Target, addiction module toxin RelE: MTPRTQEKLRYAVAILETVQPIPTKFVKKLTNTDFYELRVSVDNEVRVILFAADNENINLASSVVLLNGFVKKSTKDYDKEITKAINILRRLL

Starting antibody Fv (heavy chain H: and light chain L:, each numbered sequentially): VH: QVQLVQSGAEVKKPGASVKVSCKASGYTFAKSSLHWVRQAPGQGLEWMGRIYIRLGLAKYAPRLQDRVTMTRDTSTSTVYMELSSLRSEDTAVYYCARIYVKERRDYWGQGTTVTVSS VL: DVVMTQSPLSLPVTLGQPASISCKSSQSLLGPGRNTRLHWFQQRPGQSPRRLIYKVSDRSSGVPDRFSGSGSGTDFTLKISRVEAEDVGVYYCMQQYPFTLTFGQGTRLEIK

Backbone model:
Amino acid sequence: MTPRTQEKLRYAVAILETVQPIPTKFVKKLTNTDFYELRVSVDNEVRVILFAADNENINLASSVVLLNGFVKKSTKDYDKEITKAINILRRLL
Amino acid sequence: QVQLVQSGAEVKKPGASVKVSCKASGYTFAKSSLHWVRQAPGQGLEWMGRIYIRLGLAKYAPRLQDRVTMTRDTSTSTVYMELSSLRSEDTAVYYCARIYVKERRDYWGQGTTVTVSS
Amino acid sequence: DVVMTQSPLSLPVTLGQPASISCKSSQSLLGPGRNTRLHWFQQRPGQSPRRLIYKVSDRSSGVPDRFSGSGSGTDFTLKISRVEAEDVGVYYCMQQYPFTLTFGQGTRLEIK
Repeated sequence: MTPRTQEKLRYAVAILETVQPIPTKFVKKLTNTDFYELRVSVDNEVRVILFAADNENINLASSVVLLNGFVKKSTKDYDKEITKAINILRRLL
Repeated sequence: QVQLVQSGAEVKKPGASVKVSCKASGYTFAKSSLHWVRQAPGQGLEWMGRIYIRLGLAKYAPRLQDRVTMTRDTSTSTVYMELSSLRSEDTAVYYCARIYVKERRDYWGQGTTVTVSS
Repeated sequence: DVVMTQSPLSLPVTLGQPASISCKSSQSLLGPGRNTRLHWFQQRPGQSPRRLIYKVSDRSSGVPDRFSGSGSGTDFTLKISRVEAEDVGVYYCMQQYPFTLTFGQGTRLEIK
């Protein structure tokens, strides 16, 4: 991960920790799943799958777990990344 | 309004299993999670575990991990807690609960008394 | 393996007087902002528990303002400014991690 991408990730995490409600340009619900996506970089399409561990509504959660990061190339990437996210969550549980 | 209604009292012998149900209403069941908490007579609250409903995944208290199983049936909005290899120290009131940090209140079932006697 | 320790375990109080209950965790509960997940529960005789205070100091719906919470890090306190007869019961602190909960052993409040 490049230093610039790391800096954008830190900024996106800071938004998660401090801003309510979280702007949809930073966090979007993944329809028909229990997950959200954190938009780390629009230019490079960097995404992180989020799980709101203590409330299904991320704007009401006090704990948000970052699962897997990926570079989005198409909307079909989400099926694979959601499966990875579930497997990561299963290991954390 | 949110309600959690539990199954009735049970009397079991040591070594048996018990399965307690918790029927939820008044909110979107599938997107939620529920906790199970028990309380032995004269004792404090003991967290048993939590089930994430849509995923069907649960986290269990380490002390009970080998004996407890939590499941759900989304068609009936019901969560189940099954405790196997029962011992006398498992005699307790068992609660299901909806506990979300930023919600203004929490919700608990009425409790289910399980008595384990020889 | 976080342990939540309450003191006292038994608290006889004269009606109308203040009460104070301590809760200590074996590990720091500090989080970013006001994200300290330490809560207080009340259980009246014969009833299910209910939450009184969440995130250290925020009152749940319907909880009278005579109940207040404070603390940080490992040391937390629940205070009742003037104890009323309806306050009889057991009080629990509870720590919430992302996936798990841990209750203190409870403090039984009684009227002298």

All structures and binding outcomes below were predicted computationally, and none was measured experimentally.

## Round 1

Versus the starting template, the H:A30T/H:K31S variant was predicted to be the stronger binder. In CDR-H1, H:T30 grazed target D34, whereas alanine had made no steady contact, and H:S31 gave up most of the lysine's packing on target E56. Elsewhere, H:R54 gained packing on target T33 and H:V101 on target D54, so the benefit may have been indirect. Both substitutions entered the template.

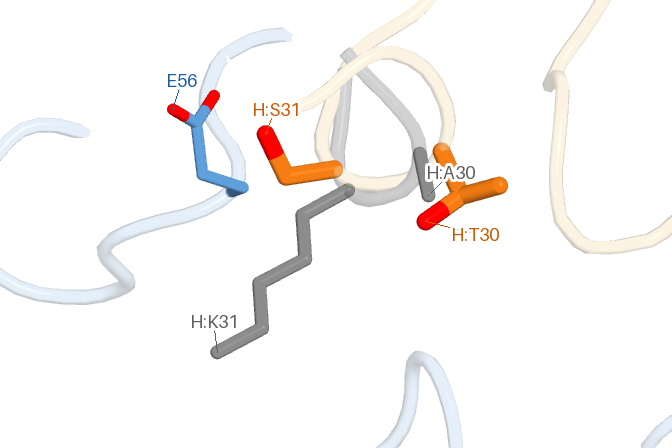
H:K31S and H:A30T with target E56, showing old side chains in gray, new ones in orange and target residues in blue. Dashes in these pictures mark polar contacts in a single prediction; the discussion ignores those that don't recur across predictions.

## Round 2

With H:T30A/H:L55P/H:K102R, modelled binding got worse, and the template was kept. In CDR-H2, H:L55 had rested against target D34, F35 and I86, but proline only brushed D34. H:A30 lost its marginal contact, and H:R102 in CDR-H3 held target L60 and A61 but not S62. Lost hydrophobic packing was a plausible cause, although no substitution was isolated.

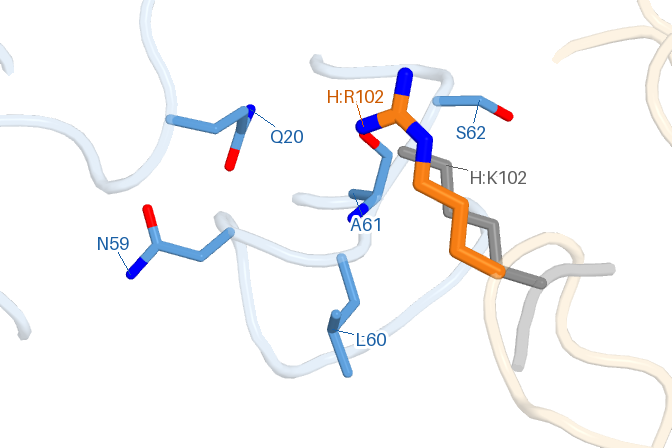
H:K102R with target Q20, N59, L60, A61 and S62.

## Round 3

In silico, L:Q96E left affinity about the same and was not adopted. This CDR-L3 glutamine had lain against target D54. Glutamate put a like charge beside that aspartate, and H:V101 lost its contact there, but any repulsion appeared to cost little.

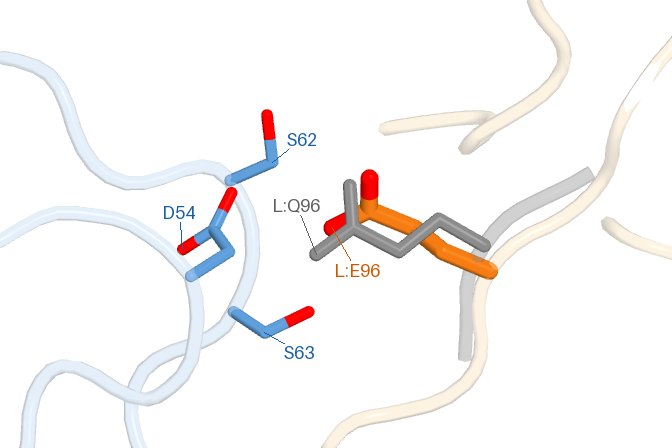
L:Q96E with target D54, S62 and S63.

## Round 4

H:L55K/H:Y100A was predicted to make the binder hold the target far less tightly, and was discarded. The variant could not be placed reliably, so its contacts were unknown. It introduced a charge where leucine had met hydrophobic target F35 and I86, and removed the CDR-H3 tyrosine that had engaged target N55 and E56. Either change could have contributed.

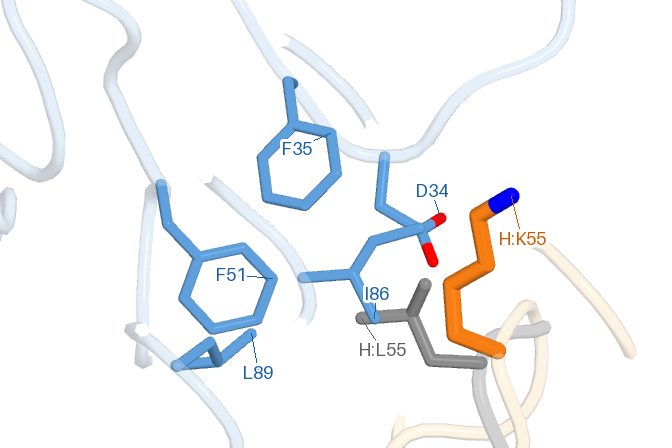
H:L55K, superimposed on the template pose, with target D34, F35, F51, I86 and L89.

## Round 5

H:R54T/L:N35I made for a much worse predicted binder and was rejected. In CDR-H2, threonine still touched target T33 and D34, but a hydrogen bond replaced the arginine's salt bridge to D34. In CDR-L1, L:I35 stayed against target S62, while other light-chain contacts with target E17, S63 and V65 disappeared. Losing the charge pair may have mattered, but its effect was not isolated.

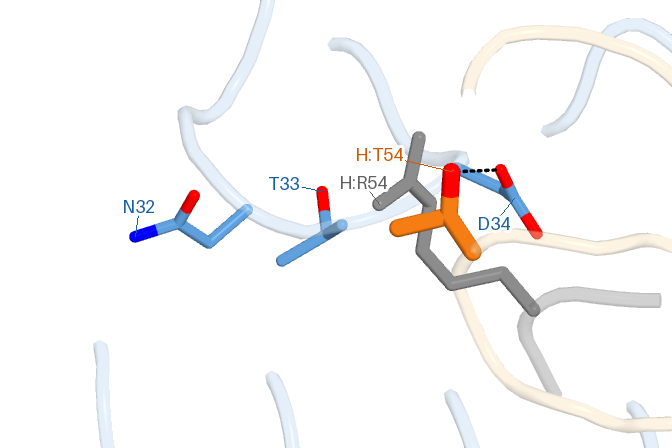
H:R54T with target N32, T33 and D34.

## Round 6

Relative to the template, H:R54Y/H:A58G/H:K102R was computed to be by far the weaker binder, and was set aside. H:Y54 covered target T33 and D34 but could not form a salt bridge. H:G58, like alanine, only skimmed target L93, and H:R102 kept target L60 while losing S62 and the hydrogen bond to the A61 backbone. The result again suggested that target D34 favored a positive partner.

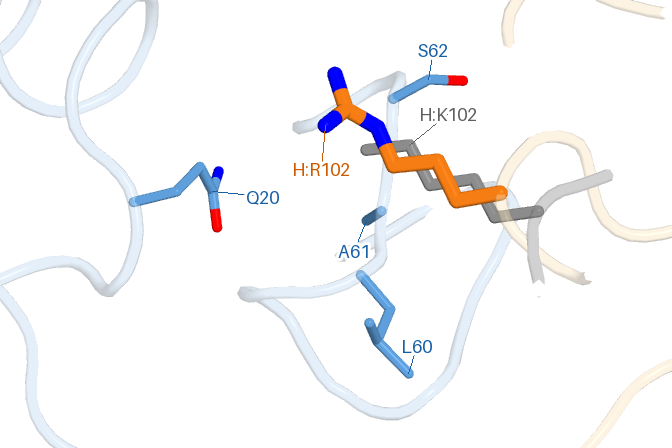
H:K102R with target Q20, L60, A61 and S62.

## Round 7

For H:S31Y/H:L55V/L:R37Q, predicted binding stayed about where it was, and the template was unchanged. The larger H:Y31 reached target N32, T33 and E56, whereas the shorter H:V55 retained target D34 but lost F35 and I86. In CDR-L1, L:Q37 drew back from target S62. Gains in CDR-H1 may have offset these losses.

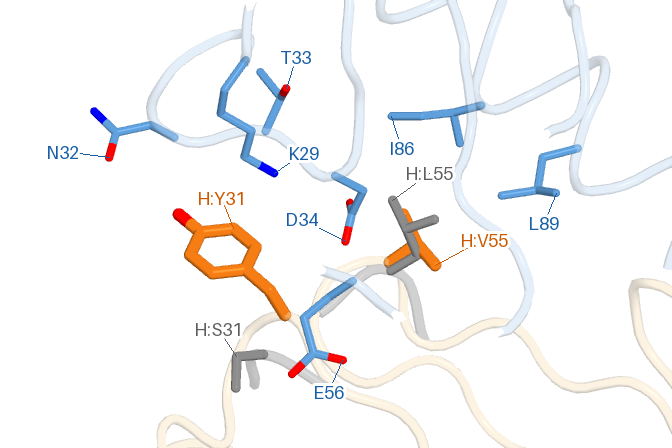
H:L55V and H:S31Y with target residues including N32, T33, D34, E56 and I86.

## Round 8

In silico, H:L55N/H:L57V lowered affinity sharply and was not retained. These CDR-H2 leucines had covered target D34, F35 and I86 (H:L55) and L89, R90 and L93 (H:L57). No dependable complex emerged for the variant, so it could only be inferred that a polar asparagine and a shorter valine together suited this largely hydrophobic surface poorly.

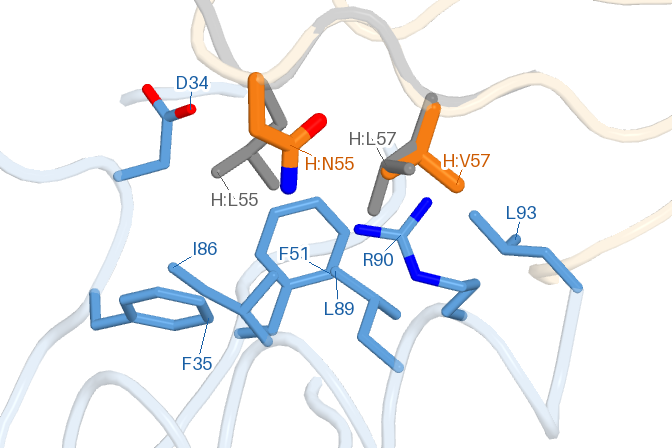
H:L55N and H:L57V, superimposed on the template pose, with target residues including F35, I86, L89, R90 and L93.

## Round 9

H:S32D/L:P98R was predicted to loosen the binder's hold and was dropped. In CDR-H1, serine had scarcely met target E56. Aspartate hydrogen-bonded to it through the binder backbone but brought a like charge close, and H:Y100 lost its E56 contacts. In CDR-L3, arginine exchanged the proline's packing on target S63 for glancing contact with A53 and S63. Repulsion and poorer packing were both possible causes.

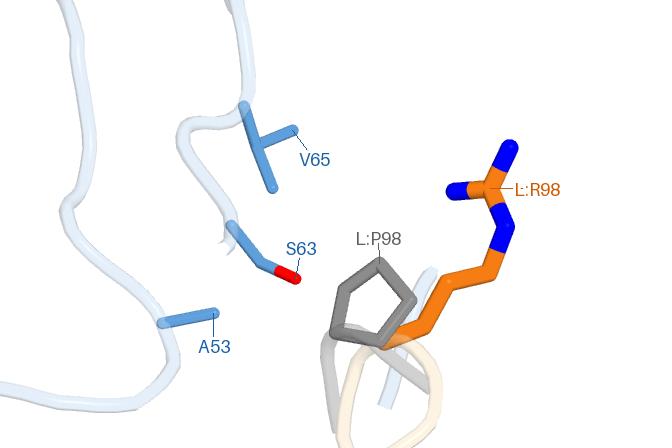
L:P98R with target A53, S63 and V65.

## Round 10

H:R54K alone made for a far worse binder in the model, so arginine was kept. Lysine preserved the salt bridge to target D34 but lost packing on T33. Despite new contacts elsewhere, H:L55 also parted from target I86, and H:Y100 from target E56. Charge alone thus seemed insufficient: of the residues tried here, only arginine combined the salt bridge with T33 packing, perhaps through its broad guanidinium group.

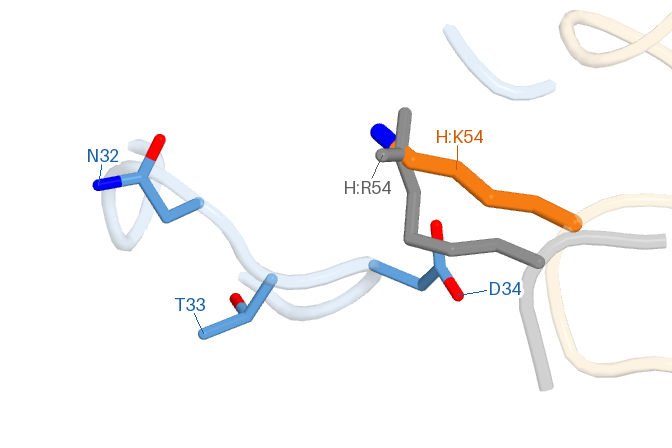
H:R54K with target N32, T33 and D34.

## Round 11

Versus the template, H:Y100R/L:R37H was predicted to be about as good a binder, and was not carried forward. H:R100 remained against target N55 and replaced the tyrosine's packing and hydrogen bond at E56 with a salt bridge. L:H37 still met target S62. New heavy-chain backbone hydrogen bonds came with reduced light-chain packing, apparently an even trade.

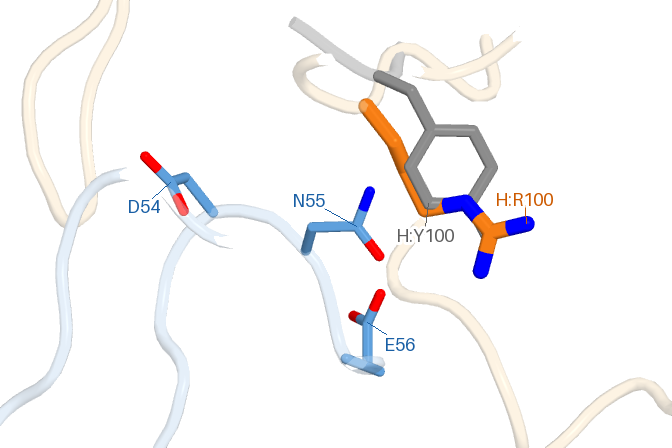
H:Y100R with target D54, N55 and E56.

## Round 12

With H:L55Y/H:Y100L/L:R37S, modelled binding got better, and this variant became the template. H:Y55 met target D34, F35 and I86, as leucine had. H:L100 kept target N55 but released E56, and L:S37 lay only lightly against target D54 and S62, where arginine had packed against S62. An aromatic ring may have filled the F35 and I86 patch better, but the contacts did not clearly explain the gain.

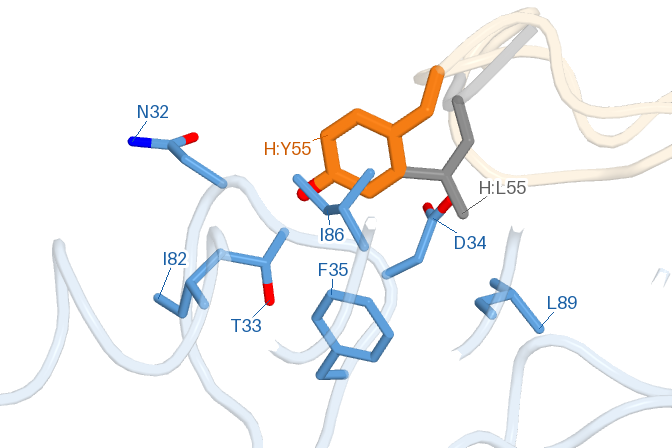
H:L55Y with target residues including D34, F35, I82, I86 and L89.

## Round 13

In silico, L:P32R raised affinity and was added to the template. The CDR-L1 proline had touched only target E17. Arginine hydrogen-bonded to target Q20 and the backbones of L16, V19, I58, N59 and A61, and packed against L16, E17, I22, S62 and V64. Its main chain also bonded to that of target S62, and nearby L:N35 gained a hydrogen bond to the target N59 backbone. A long side chain tipped with hydrogen-bond donors probably suited this cluster of backbone carbonyls.

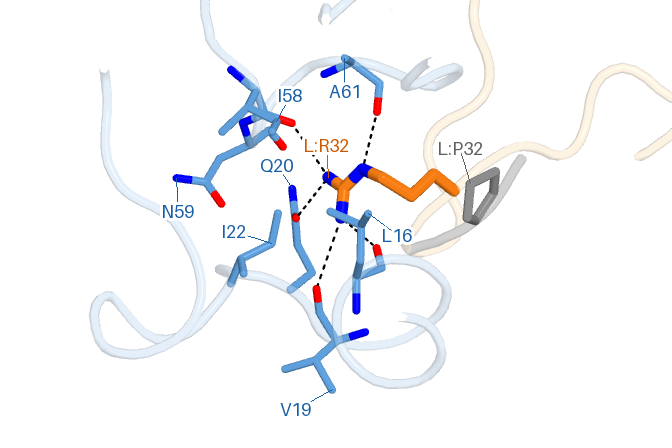
L:P32R, with the previous binder superimposed on the new pose, beside target L16, V19, Q20, I22, I58, N59 and A61.

## Round 14

H:L57D/L:R32I was expected to make the binder stick far less tightly, and was rejected. L:I32 touched only target E17 and lacked the arginine's hydrogen-bond network. H:D57 formed a salt bridge with target R90 and kept L93, but lost L89. The new charge pair apparently could not compensate, although the cost could not be divided between the substitutions.

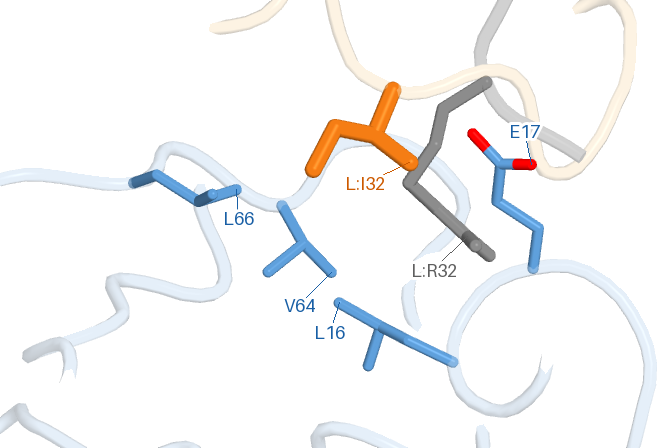
L:R32I, with the previous binder superimposed on the new pose, beside target L16, E17, V64 and L66.

## Round 15

H:L100M made for an essentially unchanged predicted binder, and leucine was retained. Methionine lay against target E56, whereas leucine had only grazed D54 and N55 in this template. Hydrogen bonds from L:S37 to target S62 and from L:K55 to the target L60 backbone were lost. Position H:100 appeared to tolerate varied larger side chains.

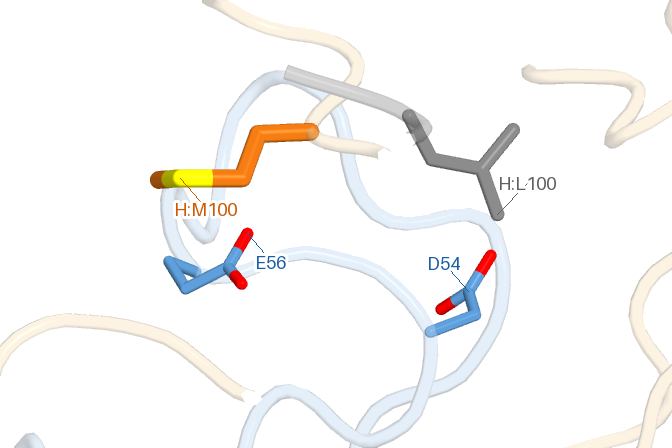
H:L100M with target D54 and E56.

## Round 16

Compared with the template, H:Y52I was computed to bind about equally well, and was not adopted. In CDR-H2, isoleucine kept the packing on target F51 but lost L93 and the hydrogen bond to the A53 backbone. H:R50 bonded to that backbone instead, which may have made the tyrosine hydroxyl dispensable.

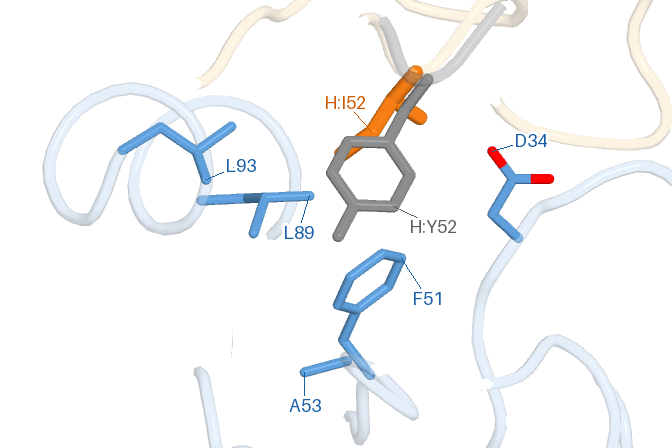
H:Y52I with target D34, F51, A53, L89 and L93.

## Round 17

For H:Y55G/H:V101I/L:R32G, predicted binding got much worse, and the template stood. H:G55 made a backbone hydrogen bond to target D34 but left F35 and I86 uncovered, and L:G32 had no persistent contact. In CDR-H3, where valine had skimmed target E56, H:I101 engaged D54 and N55. The binder shifted on the target and lost neighboring CDR-L1 hydrogen bonds, plausibly because large anchoring side chains had been removed from both chains.

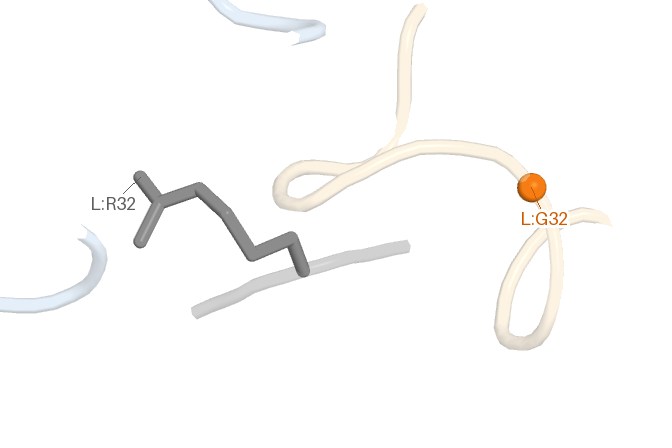
L:R32G, with the previous binder superimposed on the new pose.

## Resulting design

The best design of the series was the round 13 variant, carrying H:A30T/H:K31S/H:L55Y/H:Y100L/L:P32R/L:R37S. It was predicted to bind far better than the starting Fv, with a confidently modelled interface.

Final sequence: VH: QVQLVQSGAEVKKPGASVKVSCKASGYTFTSSSLHWVRQAPGQGLEWMGRIYIRYGLAKYAPRLQDRVTMTRDTSTSTVYMELSSLRSEDTAVYYCARILVKERRDYWGQGTTVTVSS VL: DVVMTQSPLSLPVTLGQPASISCKSSQSLLGRGRNTSLHWFQQRPGQSPRRLIYKVSDRSSGVPDRFSGSGSGTDFTLKISRVEAEDVGVYYCMQQYPFTLTFGQGTRLEIK

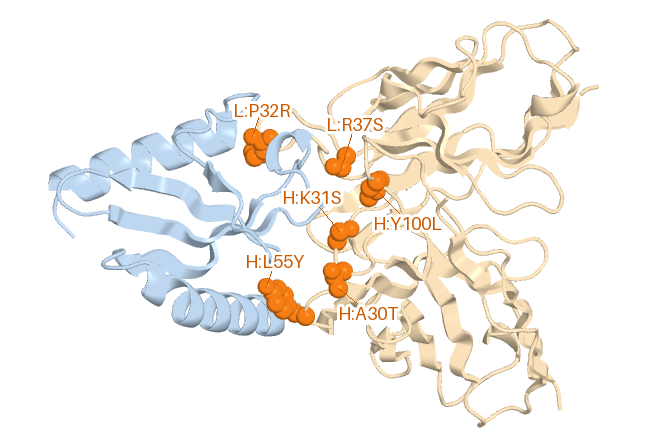
The final complex, with the target in pale blue, the binder in pale orange and side chains that differ from the start as orange spheres.

The predictions most clearly favored two arginines, each supported by a single substitution: L:R32, among the backbone groups of target L16, V19, I58, N59 and A61, and H:R54, against target T33 and D34. Combined substitutions also pointed to bulky, largely nonpolar residues over target F35, I86, L89 and L93, with tyrosine or leucine at H:55 and leucine at H:57. Either tyrosine or isoleucine at H:52 served to cover target F51. L:F99 met the same hydrophobic surface but was never varied, while H:100 and L:37 accepted several chemistries.

The predictions disfavored replacing either arginine, even with lysine at H:54. Variants with proline, glycine, lysine or asparagine at H:55, valine or aspartate at H:57, or aspartate at H:32 beside target E56 also fared worse, though always alongside other substitutions. Variants with new salt bridges to target E56 or R90 showed no net predicted gain.